# Reading a minibinder interface on acetoacetate decarboxylase

The binder covers a surface of strands and loops on acetoacetate decarboxylase from *Chromobacterium violaceum*, where charged side chains lie among nonpolar patches and exposed backbone. Nothing here comes from measurement: every structure and every effect on binding is predicted.

Target sequence: MKQQEVRQRAFAMPLTSPAFPPGPYRFVNREYMIITYRTDPAAIEAVLPEPLQMAEPVVRYEFIRMPDSTGFGDYSESGQVIPVTFRGERGSYTLAMFLDDQPPLAGGRELWGFPKKAGKPRLEVHQDTLVGSLDFGPVRIATGTMGYKYEALDRSALLASLAEPNFLLKIIPHVDGSPRICELVRYHTTDVAIKGAWSAPGSLELHPHALAPVAALPVLEVLSARHFVCDLTLDLGTVVFDYLRQ

Starting 68-residue minibinder: NEKLIQELKDIEFDSEQLVKLIDMHIEYLEAGDLEQAKHQFRRVKRQIKYLAMDIKRYIKDFIEYLKQ

On the binder's first helix, F13 rests against target V239 to D242 and R245, while E16 pairs with that arginine. Binder D10, D14 and D54 form salt bridges with target R87. Along the second helix, H39, R42, R43, R46 and Y50 reach target residues that include P24, H188, D235 and L236.

Each variant is made from the current lead, the best design so far.

## The binder's framework and second helix

In what direction, if any, would E30K/F41L move predicted binding?

It stays about level, and the starting design remains the current lead. Neither position, one on each helix, holds a steady target contact before or after mutation.

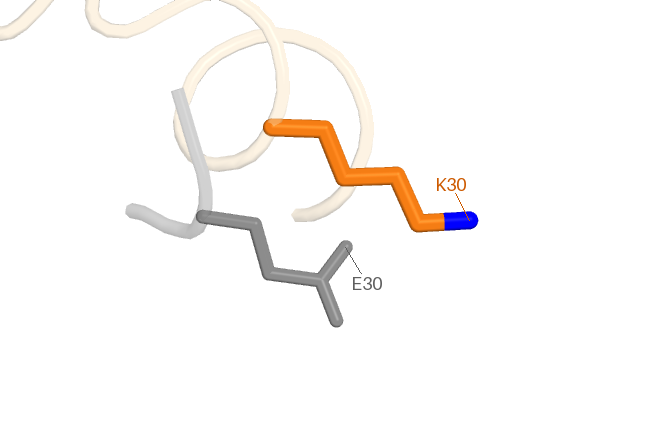
E30K is shown with no target residue near enough to draw; close-ups color the old side chain gray, the new one orange and target residues blue. Each close-up shows one of several predicted models, with close polar atoms joined by dashes; the discussion ignores those that don't recur across predictions.

Does H39Y strengthen or weaken the modelled complex?

It strengthens it in the prediction, and this variant becomes the current lead. Histidine touches only target P24. Tyrosine lies against G23, P24, D235 and L236 and hydrogen-bonds to the L234 backbone, so its longer reach probably helps it span two target loops.

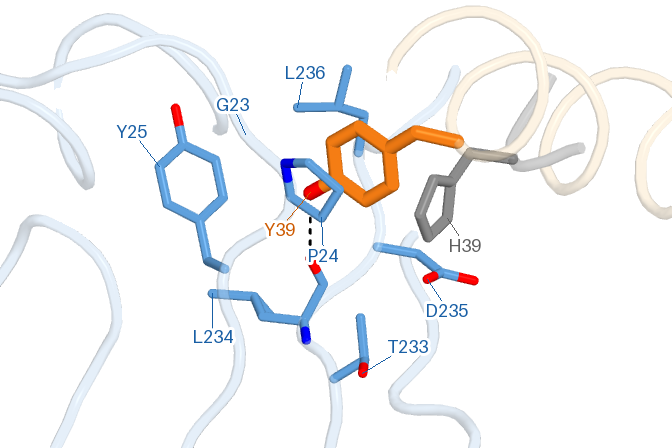
H39Y is shown with target G23 to Y25 and T233 to L236.

How does predicted affinity change with Y39T/R42N?

Predicted affinity falls, and the variant cannot be placed reliably on the target. The mutations remove both the tyrosine ring and an arginine that pairs with target D191 and D235 and hydrogen-bonds to T190. Either loss could be responsible.

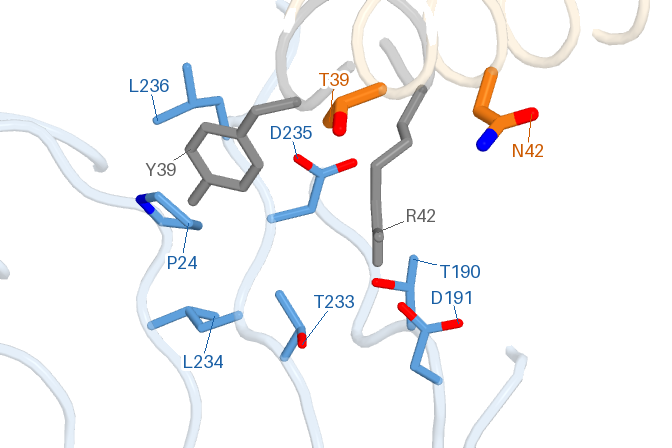
Y39T/R42N is shown with target P24, T190, D191 and T233 to L236.

Is the R46F variant expected to bind better than the current lead?

No, it is predicted to bind more poorly. Binder R46 hydrogen-bonds to target H188 and forms a salt bridge with D235. Phenylalanine lies against H188 and T190 but can make neither bond, apparently a poor exchange in this design.

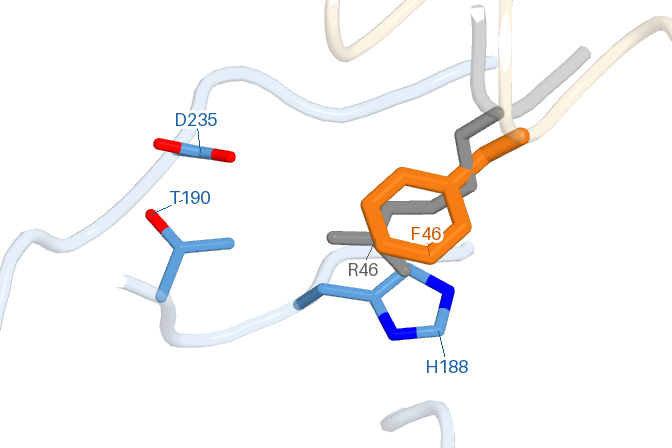
R46F is shown with target H188, T190 and D235.

Would M24R/Y28L tighten the binder's predicted grip?

Yes, computed binding strengthens, and both mutations are carried forward. Neither first-helix position has a steady target contact in either form, so the contacts do not explain the gain.

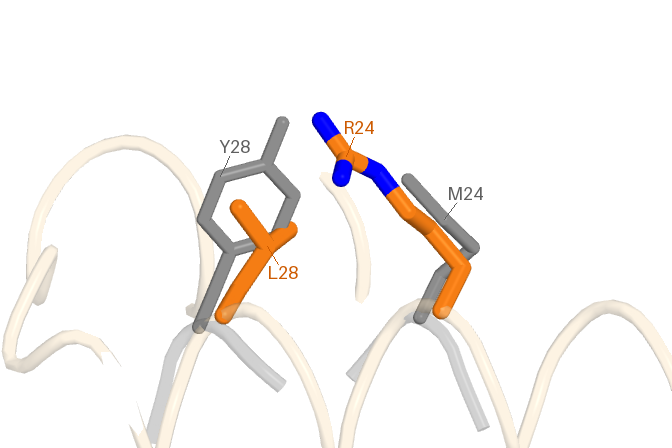
M24R/Y28L is shown with no target residue close enough to draw.

## Around target P24 and H188

Which way, if at all, would E35M shift predicted binding?

It hardly moves, and the mutation is not kept. Glutamate and methionine both touch target P24 from the second helix, suggesting that this contact needs no charge.

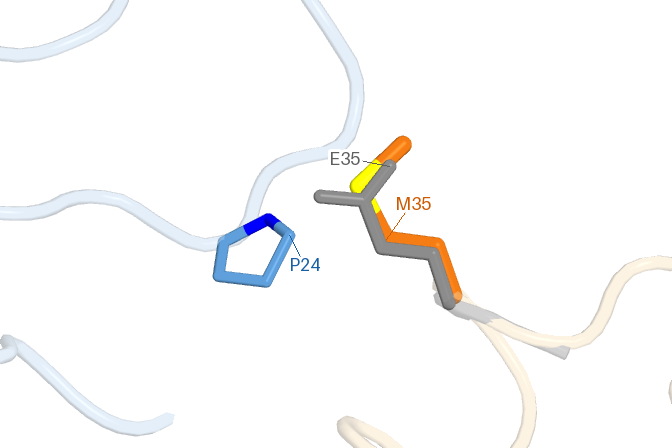
E35M is shown beside target P24.

Does Y39H/R46P make the modelled complex stronger or weaker?

Neither, and the current lead stays. Binder H39 retains most of the tyrosine's packing but lacks its hydrogen bond to target L234. Binder P46 touches target H188 without arginine's hydrogen bond, and proline usually strains a helix. New packing elsewhere, on target L236, G237 and P165, may compensate, though the contacts do not clearly explain the tie.

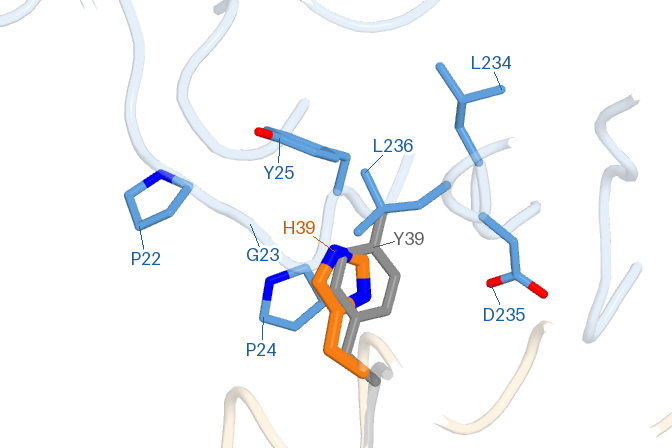
Y39H is shown with target P22 to Y25 and L234 to L236.

What happens to predicted affinity with E35K/R46F?

Predicted affinity holds roughly steady, so neither mutation is kept. Binder K35 still touches target P24, and F46 meets H188 and T190. In the current lead, R46 already lacks its salt bridge to target D235, which may make it cheaper to replace than before. A contribution from K35 is also possible.

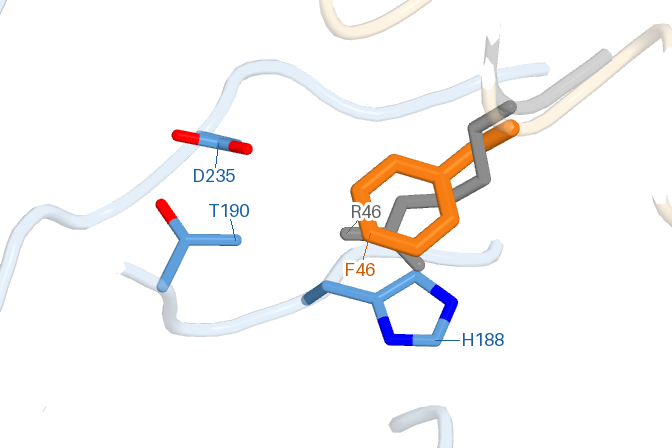
R46F is shown near target H188, T190 and D235.

Is L28Y/Q36M predicted to give a better binder than the current lead?

No, the prediction is a poorer one. Binder Q36 touches target P22 and hydrogen-bonds to the G23 backbone, whereas methionine shifts to P24 without that bond. L28Y makes no steady target contact but undoes half of an earlier favorable pair, so either mutation may contribute.

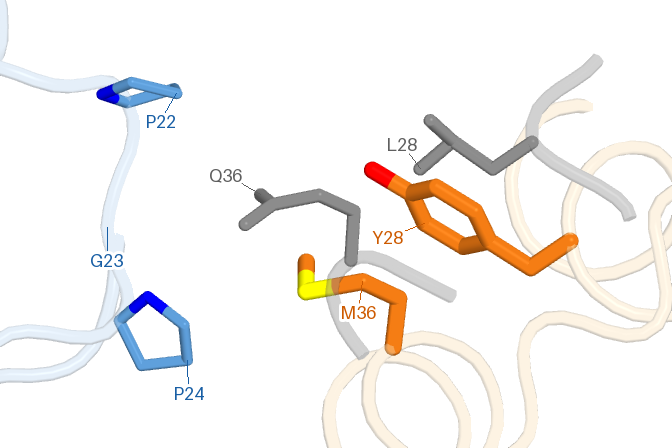
L28Y/Q36M is shown with target P22, G23 and P24.

Would Q17V/E35L strengthen the binder's modelled hold on the target?

No, predicted binding weakens greatly, and no dependable bound structure emerges. In the current lead, Q17 touches target V239 and E35 touches P24. Position 35 has tolerated methionine and lysine, which casts suspicion on valine, a poor helix former, but no variant isolates it.

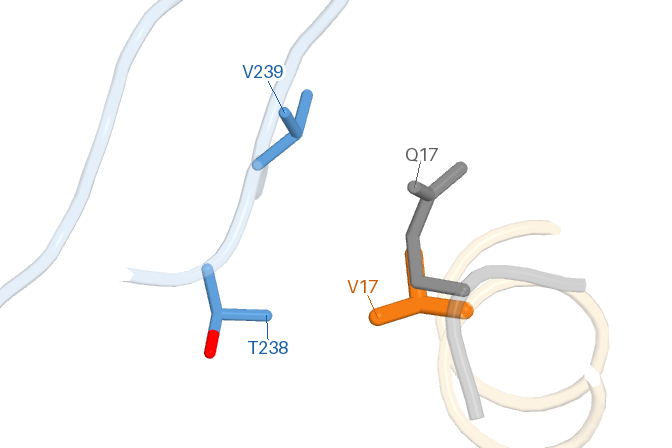
Q17V is shown with target T238 and V239.

## Along the target loop from D235 to G237

In what direction, if any, would R43T/Q47T move computed binding?

Upward, and this variant becomes the current lead. Binder R43 touches target L236 and hydrogen-bonds to the G237 backbone; T43 instead bonds to the L236 backbone and touches G237. Position 47 only grazes the target in either form, while binder Q40 gains contact with L236. Shorter side chains may seat the helix better, though neither mutation can be credited alone.

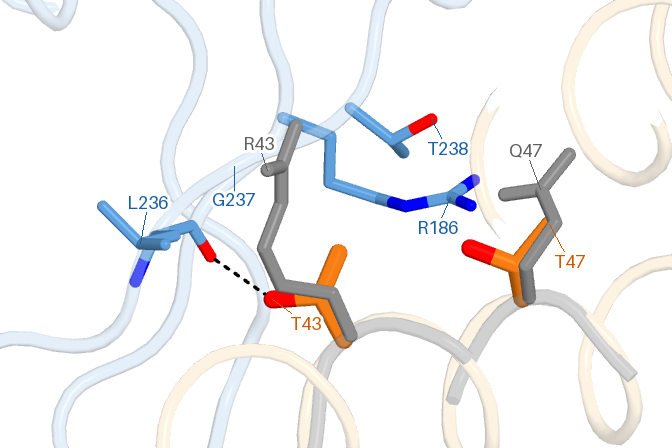
R43T/Q47T is shown with target R186, L236, G237 and T238.

Does R42G strengthen or weaken the predicted complex?

It weakens the modelled complex. Glycine gives up the salt bridges to target D191 and D235 and the hydrogen bond to T190, and may also loosen the helix. Binder R46 picks up a bridge to D235, apparently too little to compensate.

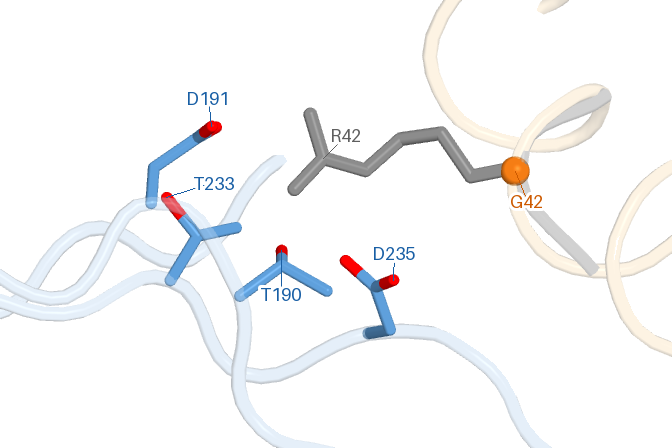
R42G is shown with target T190, D191, T233 and D235.

How does predicted affinity respond to Y39H/M53K?

Predicted affinity drops. Binder K53 forms a salt bridge with target E89, which methionine only brushes. However, H39 loses the tyrosine's contacts with target Y25 and D235 and its bond to L234, which plausibly outweighs the new bridge.

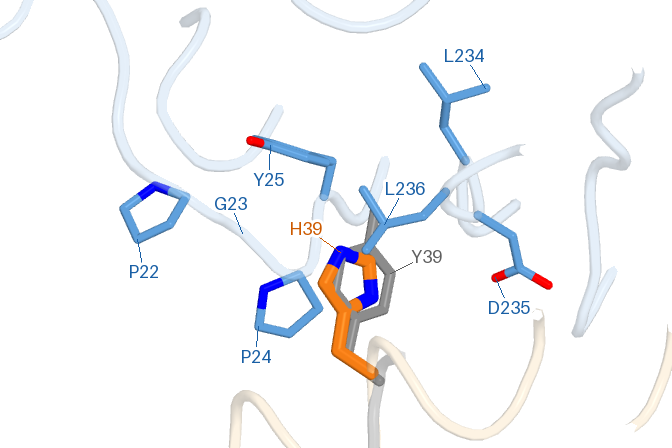
Y39H is shown beside target P22 to Y25 and L234 to L236.

Is the Q36M/Y39H variant expected to bind better than the current lead?

No, its predicted binding is poorer. Both new side chains still touch the target, but two hydrogen bonds to its backbone disappear: binder Q36 to G23, and binder Y39 to L234. The remaining packing seems unable to replace them.

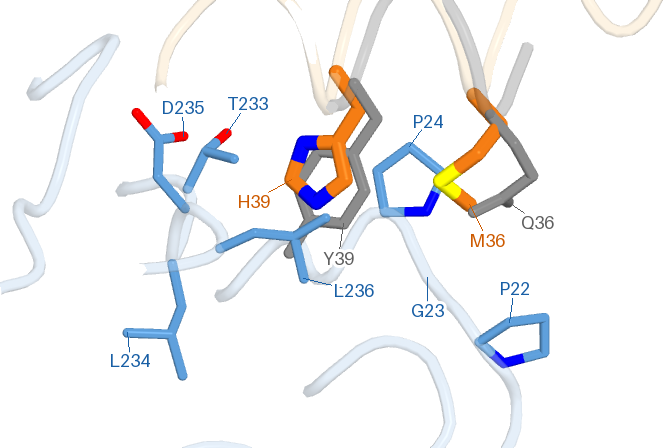
Q36M/Y39H is shown with target P22 to P24 and T233 to L236.

Would Y39H/T43R firm up the predicted grip?

No, computed binding is far weaker, and the binder's placement becomes uncertain. The mutations replace two residues that hydrogen-bond to the target backbone, at L234 and L236. The starting design also carries H39 and R43, so the size of the drop is not fully explained.

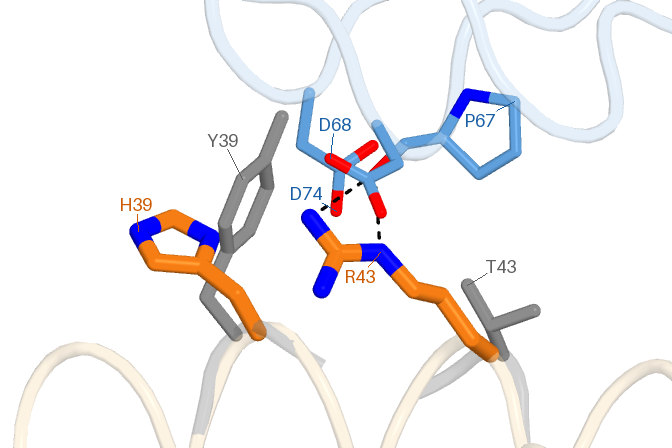
Y39H/T43R is shown with the old binder laid onto the new pose, near target P67, D68 and D74.

Which way, if at all, would Y39H/R46F move predicted binding?

Sharply downward. Position 39 loses its bond to target L234 and its contact with Y25, while position 46 loses its bond to H188 and adds contact with T190. The earlier Y39H/R46P variant loses the same bonds with little effect, so these losses alone cannot account for the result.

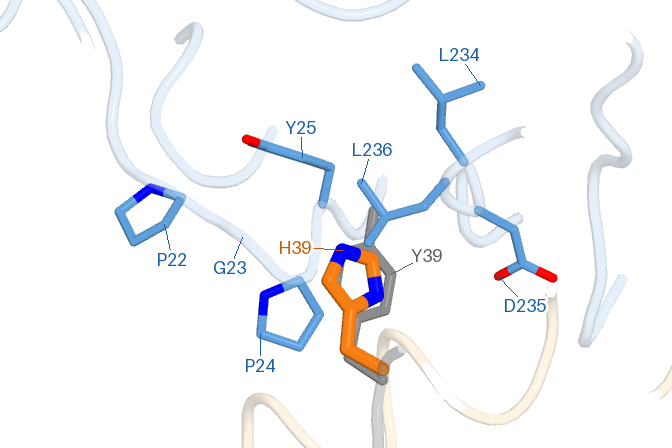
Y39H is shown among target P22 to Y25 and L234 to L236.

## Around target R245 and R87

Does E16Q strengthen or weaken the computed complex?

It does neither to any clear degree, and E16 stays. The binder's salt bridge to target R245 becomes a hydrogen bond, while binder E12 forms a new bridge to that arginine, perhaps covering for the lost charge.

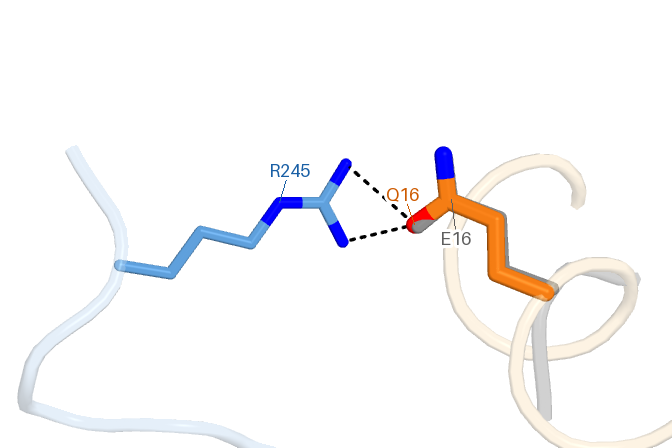
E16Q is shown with target R245.

What change in predicted affinity follows from Y39K/R57E?

Predicted affinity falls steeply, with no trustworthy bound arrangement. Lysine removes the ring that spans two target loops. Glutamate cannot donate the hydrogen bond that binder R57 makes to the target R87 backbone. The two effects cannot be separated here.

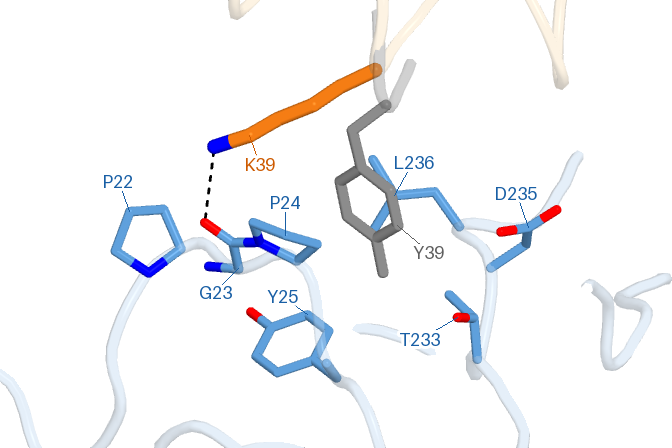
Y39K is shown with target P22 to Y25, T233, D235 and L236.

## The whole interface

The best design carries M24R/Y28L/H39Y/R43T/Q47T. It is predicted to bind far better than the start, with moderate confidence in the modelled interface.

Final sequence: NEKLIQELKDIEFDSEQLVKLIDRHIELLEAGDLEQAKYQFRTVKRTIKYLAMDIKRYIKDFIEYLKQ

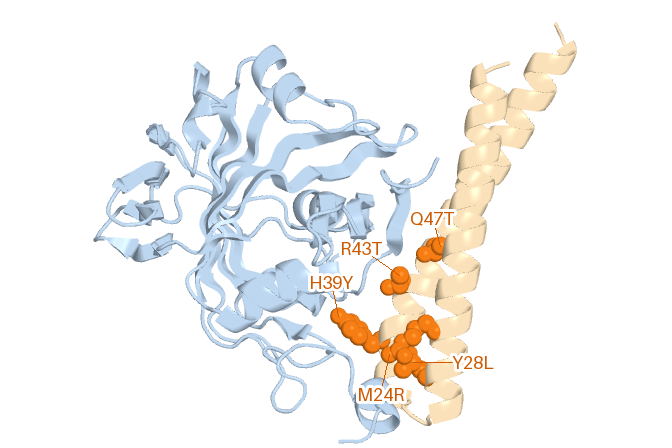
The final complex is shown with the target pale blue, the binder pale orange and side chains that differ from the start as orange spheres.

The predictions favor tyrosine at binder position 39, spanning the target's P24 and L236 loops and bonding to the L234 backbone, and arginine at 42, facing target D191 and D235. Single mutations support both. They also favor threonines at 43 and 47, and R24 with L28, though each gain is established only for the pair. Hydrogen-bond donors appear suitable at 36 and 46, with the value of R46 depending on context.

Binder F13 and Y50 supply aromatic packing, and D10, D14 and D54 meet target R87 with negative charge, but no variant mutates them. Position 16 accepts neutral glutamine, and 35 accepts methionine.

The predictions argue against stripping the side chain from 42, combining Q17V with E35L, or replacing Y39, which accompanies poorer computed binding in every combination tried except Y39H/R46P.